# Designing a minibinder for an immunity protein 52 domain

The site on this Burkholderiaceae immunity protein 52 domain-containing protein poses a mixed chemical problem. Its strands offer backbone groups that need hydrogen-bond partners, while aromatic and aliphatic side chains lie close to acidic ones.

Target sequence: MRPVNVMLSCIEPYENGWLAKSTPDGNGRYSGYVYIDGKNSIEMVGVLHVGPWLTESRTWWPGVYELQLLKELPTTVKQLISKLDLPAPLYLFMNLVDVSGTAIVTESDDGIERPFPIPTDSGTINFTPVLLDKLTYHESVVNALNKIRRVIGLKSSRPFYL

Starting binder, 70 residues: LRAVEELRASGASPEQVEAARRALEAVADIGRRLRELGIPPGQPPLVLHIVRGLTREEAREVLREIVASS

Computed backbone of the complex, before any changes:
């Protein structure tokens, strides 16, 4: 699995483990990596460069990440567990970083899509950890991701595309 | 802190709790790592950690499979 819907490149040693970067796009841009520390975790990082990075106010849409978490990640995790015989339980930690000074574009309570500033003292959104269990995964991720809407003051408890 | 405490309460092993703590520390360093790896700024990065203690050899094999599936 990749955190952004991109191909990964060659594996190389890095720090205390192994790393693979995304293949560069048509403009030579890398958009993510997977890093596996020999003692701790599988770290998957994705950065979307959707269209122009919108305005100097740094507006962005969370939906592509949310869709990747709900539609793509479960298949990859299932394959890893079965092929590599990784013992359960496994836990997923999700974080959005560098969110301070940005605004989320989403539908407001009145149905109009507009930017909502993220509070300036919030540099990272830490989501509730998710047990990687096929019976509960989808609901757990949806509930965790609702924090994005709560951070900007919206009452919606669910992403609209679900 | 809170996320690690929630993990402990859910019955995770001490090794998983320590790995989670290290993962949260790594979150604070993601900006440096992205710059070091030449990944240009874009929308706020999505950072995922799947917590499991792996040997260095296991880590390489896991990454090989992830790459092959990409």
């Amino acid at each position: 699995m990749r955190p952004v819907n991109v191909m990964l490149s060659c594996i190389e040693p890095y720090e205390n483990g192994w790393l693979a970067k995304s293949t560069p796009d048509g403009n030579g841009r890398y958009s993510g990596y997977v890093y596996i520390d020999g003692k701790n975790s599988i770290e998957m990082v994705g950065v979307l460069h959707v269209g122009p990075w919108l305005t100097e106010s740094r507006t962005w849409w969370p939906g592509v990440y949310e869709l990747q978490l709900l539609k793509e990640l479960p298949t990859t995790v299932k394959q890893l567990i079965s092929k590599l015989d990784l013992p359960a339980p496994l836990y997923l930690f999700m974080n959005l970083v560098d969110v301070s000074g940005t605004a989320i574009v989403t539908e407001s309570d009145d149905g109009i899509e507009r930017p909502f500033p993220i509070p300036t003292d919030s540099g990272t959104i830490n989501f509730t950890p998710v047990l990687l269990d096929k019976l509960t995964y989808h609901e757990s991720v949806v509930n965790a991701l609702n924090k994005i809407r709560r951070v900007i003051g919206l009452k919606s408890s669910r992403p609209f595309y679900l | 802190l809170r996320a690690v405490e929630e993990l402990r309460a859910s019955g995770a092993s001490p090794e998983q709790v320590e790995a989670a703590r290290r993962a949260l520390e790594a979150v604070a360093d993601i900006g440096r790592r992205l710059r070091e790896l030449g990944i240009p700024p874009g929308q706020p990065p999505l950072v995922l950690h799947i917590v499991r203690g792996l040997t260095r050899e296991e880590a390489r094999e896991v990454l090989r499979e992830i790459v092959a599936s990409s």

All structures and outcomes here are computed predictions, not experimental measurements. Each trial makes substitutions in the parent sequence, the best design so far. Target residues are always labelled as such, and the rest belong to the binder.

## Trial 1: V51E

V51, on the binder's strand, pairs its backbone with target Y91 and rests against target F93. The variant ranks far lower and is dropped. Glutamate keeps the pairing but loses the ring contact, and its charge probably suits these aromatic surroundings poorly.

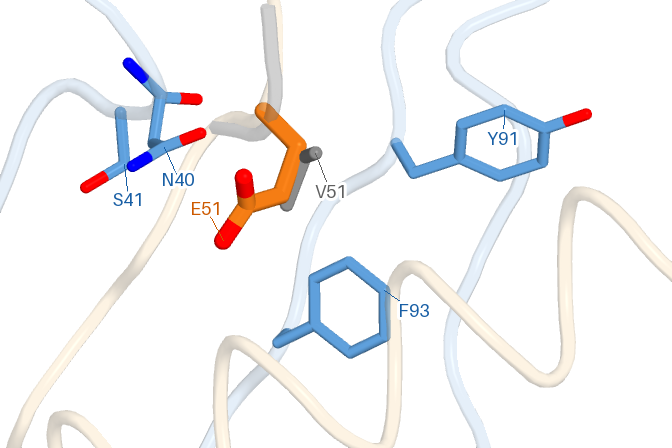
V51E near target Y91 and F93, with the old side chain gray, the new one orange and target residues blue. Dashes in these pictures mark polar contacts in a single prediction; the text counts only contacts that most of the models share.

## Trial 2: A26L/G42P/R56M

In helix 2, A26 grazes target E43, while loop residue G42 skims target V47 to H49. R56, in helix 3, hydrogen-bonds to target N16 and W18. Predicted binding is far weaker, so the parent sequence stays. No reliable pose emerges to show which substitution is responsible.

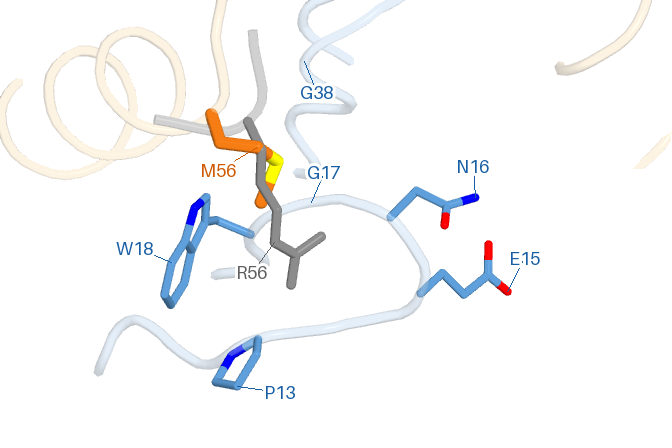
R56M near target N16 and W18.

## Trial 3: R56P/L63Y

Both positions are in helix 3, where R56 contacts target N16 and W18, and L63 lies on a hydrophobic patch including target I11, W18 and V34. The pair is predicted to strengthen binding greatly and is carried forward.

Y63 now hydrogen-bonds to the backbone of target N126 and lies along target N126 to P129, while P56 brushes target Y91. The helix appears to move to a different surface, where tyrosine supplies both a broad ring and a polar group. Either substitution could drive that move.

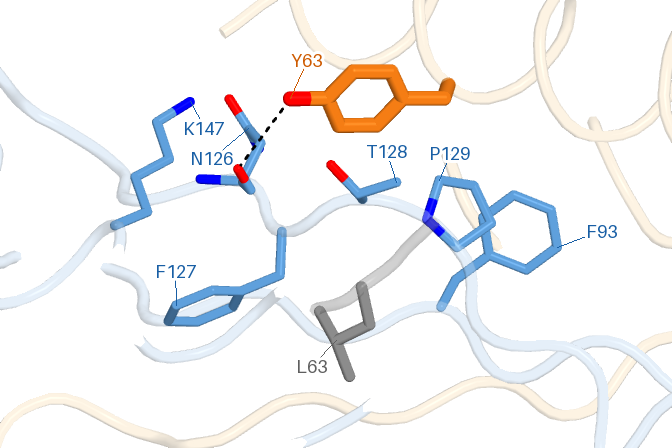
L63Y near target N126 to P129, with the old binder laid onto the new pose.

## Trial 4: E15A/T55K

E15, in helix 2, touches target N40, and loop residue T55 just reaches target Y91. This variant ranks lower and is not kept. A15 has no lasting contact and K55 remains peripheral, so the lost contact or the more positive charge may be responsible.

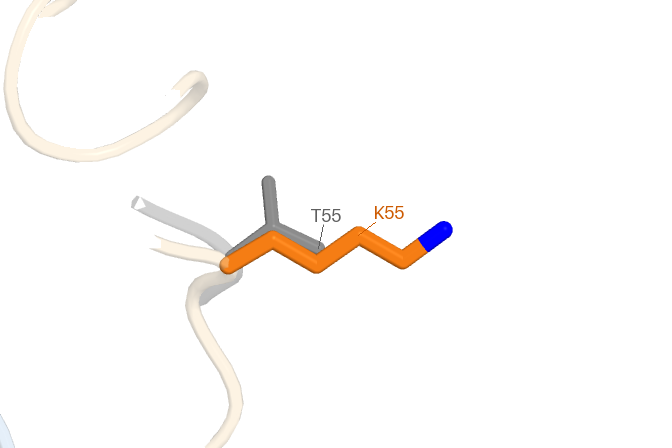
T55K, with no target residue close enough to draw.

## Trial 5: I50G/V67D

On the strand, I50 pairs with target I42 and nestles among target M44, V77, L90 and L132. V67, in helix 3, meets target N126. The substitutions are expected to hurt badly and are discarded. No dependable pose results, but glycine plausibly empties a hydrophobic pocket and loosens the strand, and aspartate may add a penalty.

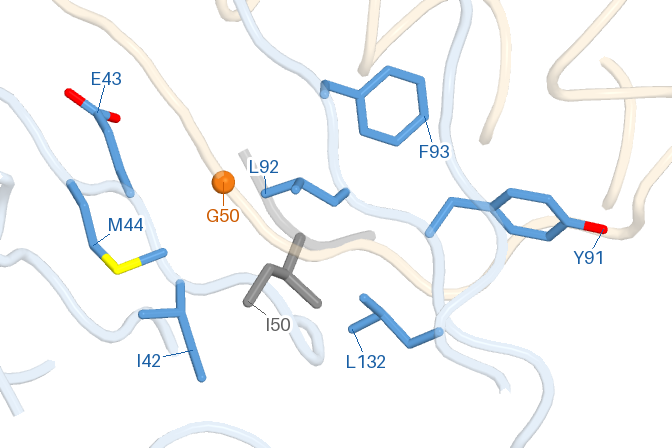
I50G near target I42, M44 and L132.

## Trial 6: R22S/P45V/R52P

R22, in helix 2, forms a salt bridge with target D37. At opposite ends of the strand, P45 touches target V47 and V97, and R52 hydrogen-bonds to target K39 and N40. The ranking is essentially unchanged, and the parent sequence stays.

V45 adds contact with target V45 and G46, S22 loses the salt bridge, and P52 trades hydrogen bonds for nonpolar packing. These changes may cancel, or each may matter little.

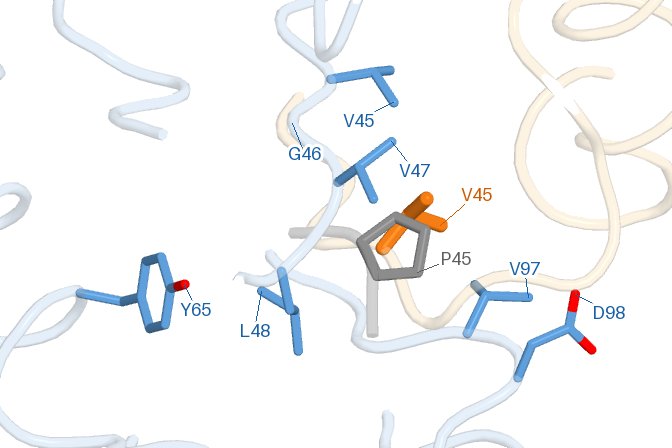
P45V near target V45, G46, V47 and V97.

## Trial 7: R33Y/V47K/Y63L

R33, in helix 2, forms salt bridges with target E15 and E43. Strand residue V47 sits against target V45 and V97, and Y63 covers target N126 to P129. Predicted binding is much weaker, and the variant is dropped. Its pose is too uncertain to read, though lost charge pairing, lysine among valines and a missing ring could all contribute.

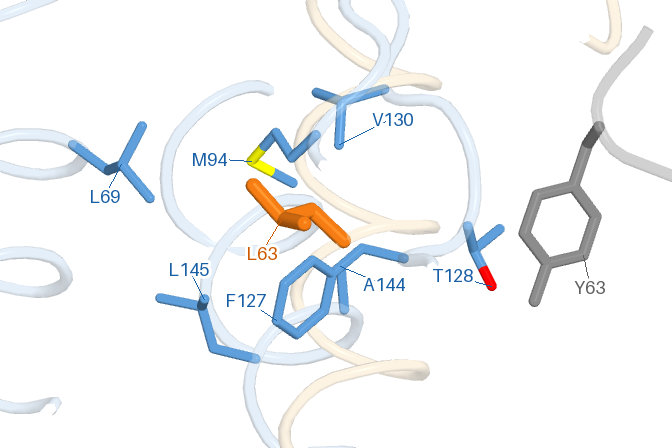
Y63L near target F127 and T128, with the variant laid onto the earlier design's pose.

## Trial 8: T55I

T55, in the loop before helix 3, makes only glancing contact with target Y91. The substitution ranks far lower and is rejected. I55 has no steady target partner, and the contacts do not clearly explain so large a loss.

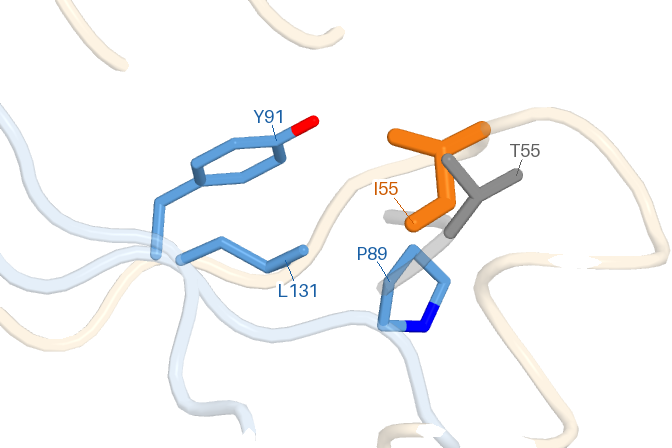
T55I near target P89, Y91 and L131, with the old binder laid onto the new pose.

## Trial 9: G38E/P40D/P45V

In the loop before the strand, G38 brushes target Y30 and P40 touches target R29 and H49. P45 rests on target V47 and V97. Together the substitutions are expected to help, and all enter the parent sequence.

D40 forms a salt bridge with target R29, V45 reaches target V45 and G46, and neighbouring P44 gains backbone pairing with target L48. E38 still makes little contact. Since P45V also appears in the neutral trial 6, the gain may depend on the accompanying loop changes.

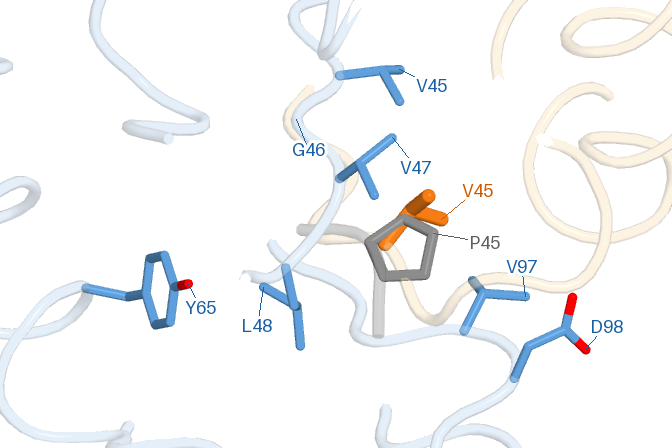
P45V beside target V45 to L48 and V97.

## Trial 10: A23L

A23, in helix 2, scarcely reaches target S41 and E43. With leucine, predicted binding is stronger, and the substitution is kept. L23 lies against target F93, suggesting that the longer nonpolar side chain covers aromatic surface beyond alanine's reach.

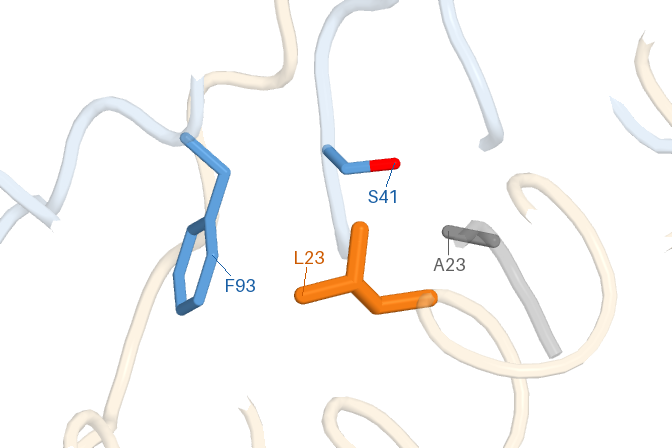
A23L near target S41 and F93.

## Trial 11: R33P/R52L

R33 bridges target E15 and E43 and leans on target Y33 and Y35. R52 pairs with target N40 and touches target K39 and P87. The variant ranks far lower and is set aside. L52 preserves the pairing, but P33 loses the salt bridges and, lacking a backbone NH, probably disturbs helix 2.

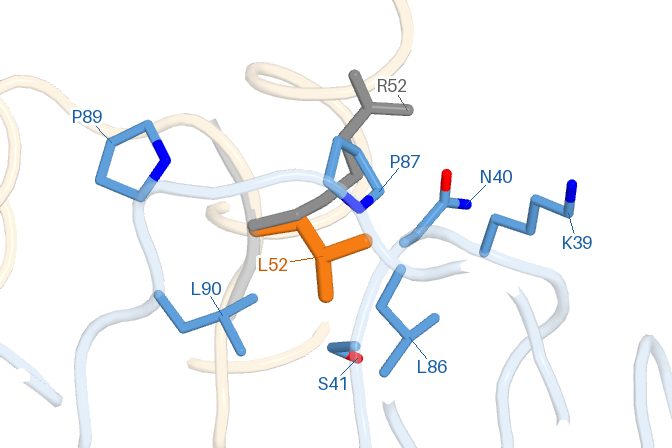
R52L near target N40, L86, P87 and L90.

## Trial 12: Y63W

Y63 spans target N126 to P129 and hydrogen-bonds to the backbone there. Predicted binding is about the same, so tyrosine stays. W63 covers much of that stretch and bonds to the backbone of target F127, suggesting that either ring with a hydrogen-bond donor serves.

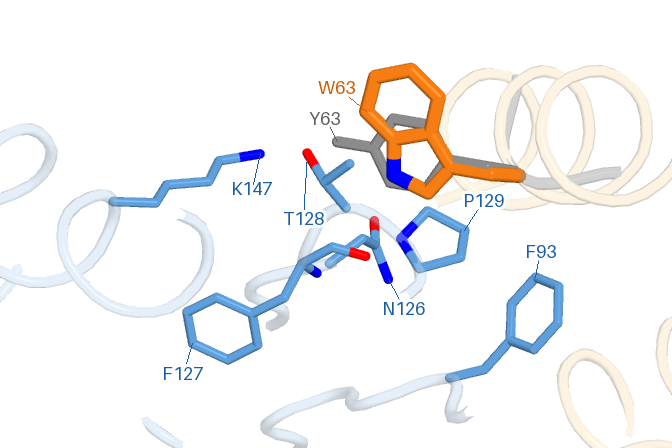
Y63W near target N126 to P129.

## Trial 13: R22Q/R33V

These helix 2 arginines form salt bridges, R22 with target D37 and R33 with target E15 and E43. Replacing them is predicted to weaken binding sharply, and the parent sequence stands.

Q22 still hydrogen-bonds to target D37, whereas V33 retains only target Y33. Because trial 6 tolerates losing R22, position 33 is the likelier cause.

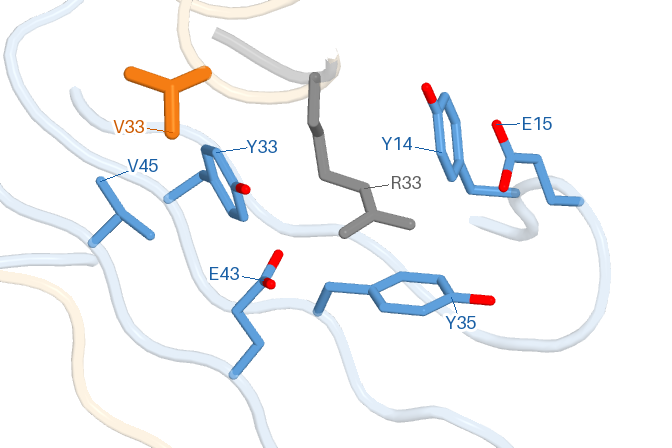
R33V near target E15, Y33 and E43.

## Trial 14: L46P/R52L

On the strand, L46 pairs with target G46 and touches target P3 and L96, while R52 pairs with target N40. This combination ranks far lower and is discarded. P46 keeps a backbone bond to target G46, but L52 loses its pairing. Proline may distort the strand, although its effect is not isolated.

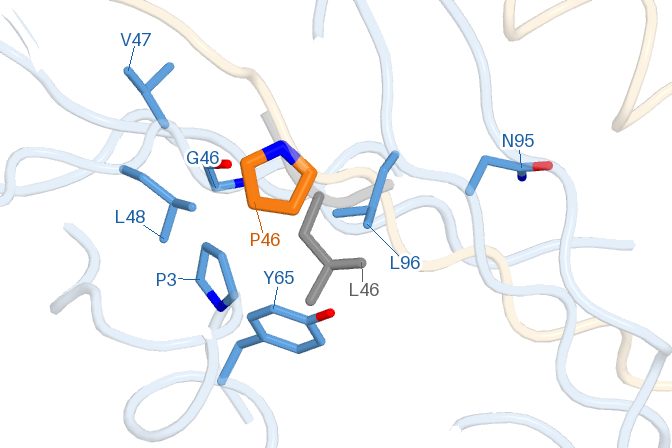
L46P near target G46, L48 and L96.

## Trial 15: L46D/V47A/R52T

Along the strand, L46 contacts target P3 and L96, V47 meets target V45, and R52 pairs with target N40. The substitutions are expected to hurt and are not retained.

D46 shifts to target M1 and Y65, A47 loses its side-chain contact, and T52 bonds to the backbone of target P87. Positions 46 and 47 stay paired, so reduced hydrophobic packing is a plausible cost.

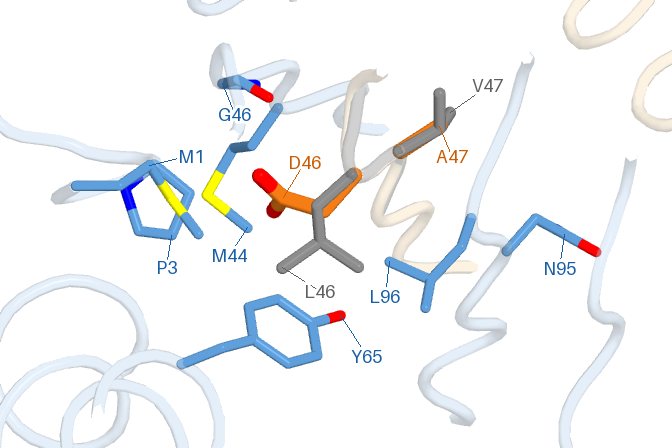
L46D/V47A near target M1, Y65, N95 and L96.

## Trial 16: R22H/D40Q/H49W

R22 forms its salt bridge with target D37, and D40 now sits near the like charge of target D25. Strand residue H49 hydrogen-bonds to target E43 and pairs with target F93. The variant ranks about level with the parent sequence, which stays.

H22 and Q40 hydrogen-bond to target D37 and D25, respectively, while W49 keeps histidine's bonds and adds packing. Suitable polar partners at each position may explain the tolerance.

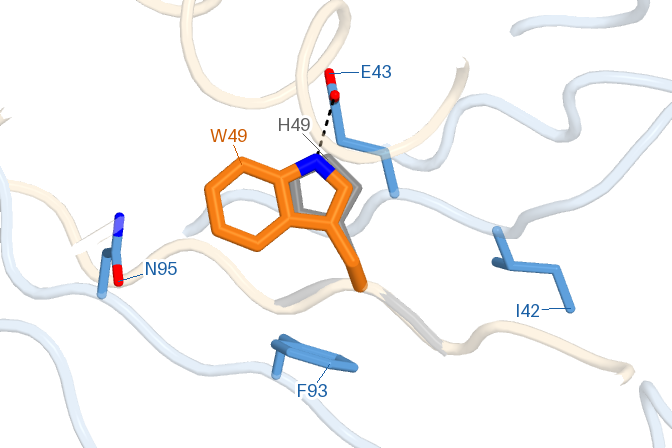
H49W near target E43, F93 and N95.

## Trial 17: A26N/R52W/Y63Q

A26 lightly touches target E43, R52 contacts target K39, N40 and P87, and Y63 lies along target N126 to P129. Predicted binding is far weaker, and the variant is dropped.

N26 gains hydrogen bonds to target D37 and S41, and W52 packs more widely. Q63 bonds to the backbone of target F127 but rests only on target P129. Losing the ring may outweigh the added contacts, though the other substitutions could also cost something.

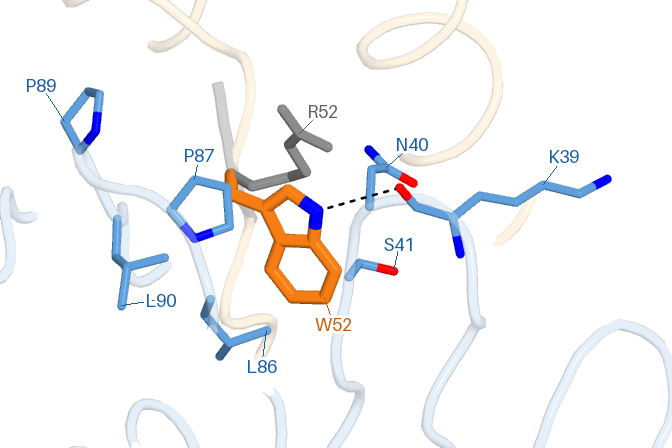
R52W near target K39, N40, P87 and L90.

## What this target wants from a binder

The best design carries A23L/G38E/P40D/P45V/R56P/L63Y. It ranks far higher than the start and has a confidently predicted interface.

Final sequence: LRAVEELRASGASPEQVEAARRLLEAVADIGRRLRELEIDPGQPVLVLHIVRGLTPEEAREVYREIVASS

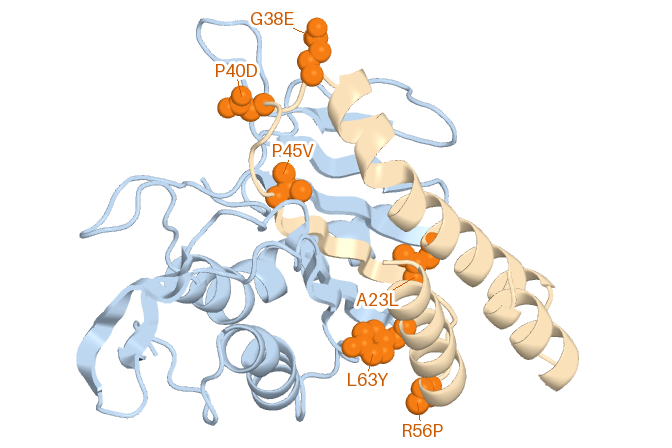
The final complex, with the target pale blue, the binder pale orange and side chains that differ from the start as orange spheres.

The predictions favor a binder strand at positions 45 to 52 that pairs with target backbone on both sides. Nonpolar side chains suit 45 to 48, 50 and 51, while 49 accepts histidine or tryptophan beside target E43.

Around that strand, they favor leucine at 23 against target F93, arginine at 33 between target E15 and E43, and an aromatic hydrogen-bond donor at 63, alongside P56. Positions 22 and 40 appear more permissive. Much of this evidence comes from combined substitutions, so most individual preferences remain inferences.

The predictions disfavor glutamate at 51 and isoleucine at 55, each tested alone. Less directly, they argue against shrinking or charging the strand's hydrophobic residues, placing proline at 33 or 46, and removing the charge at 33 or the ring at 63.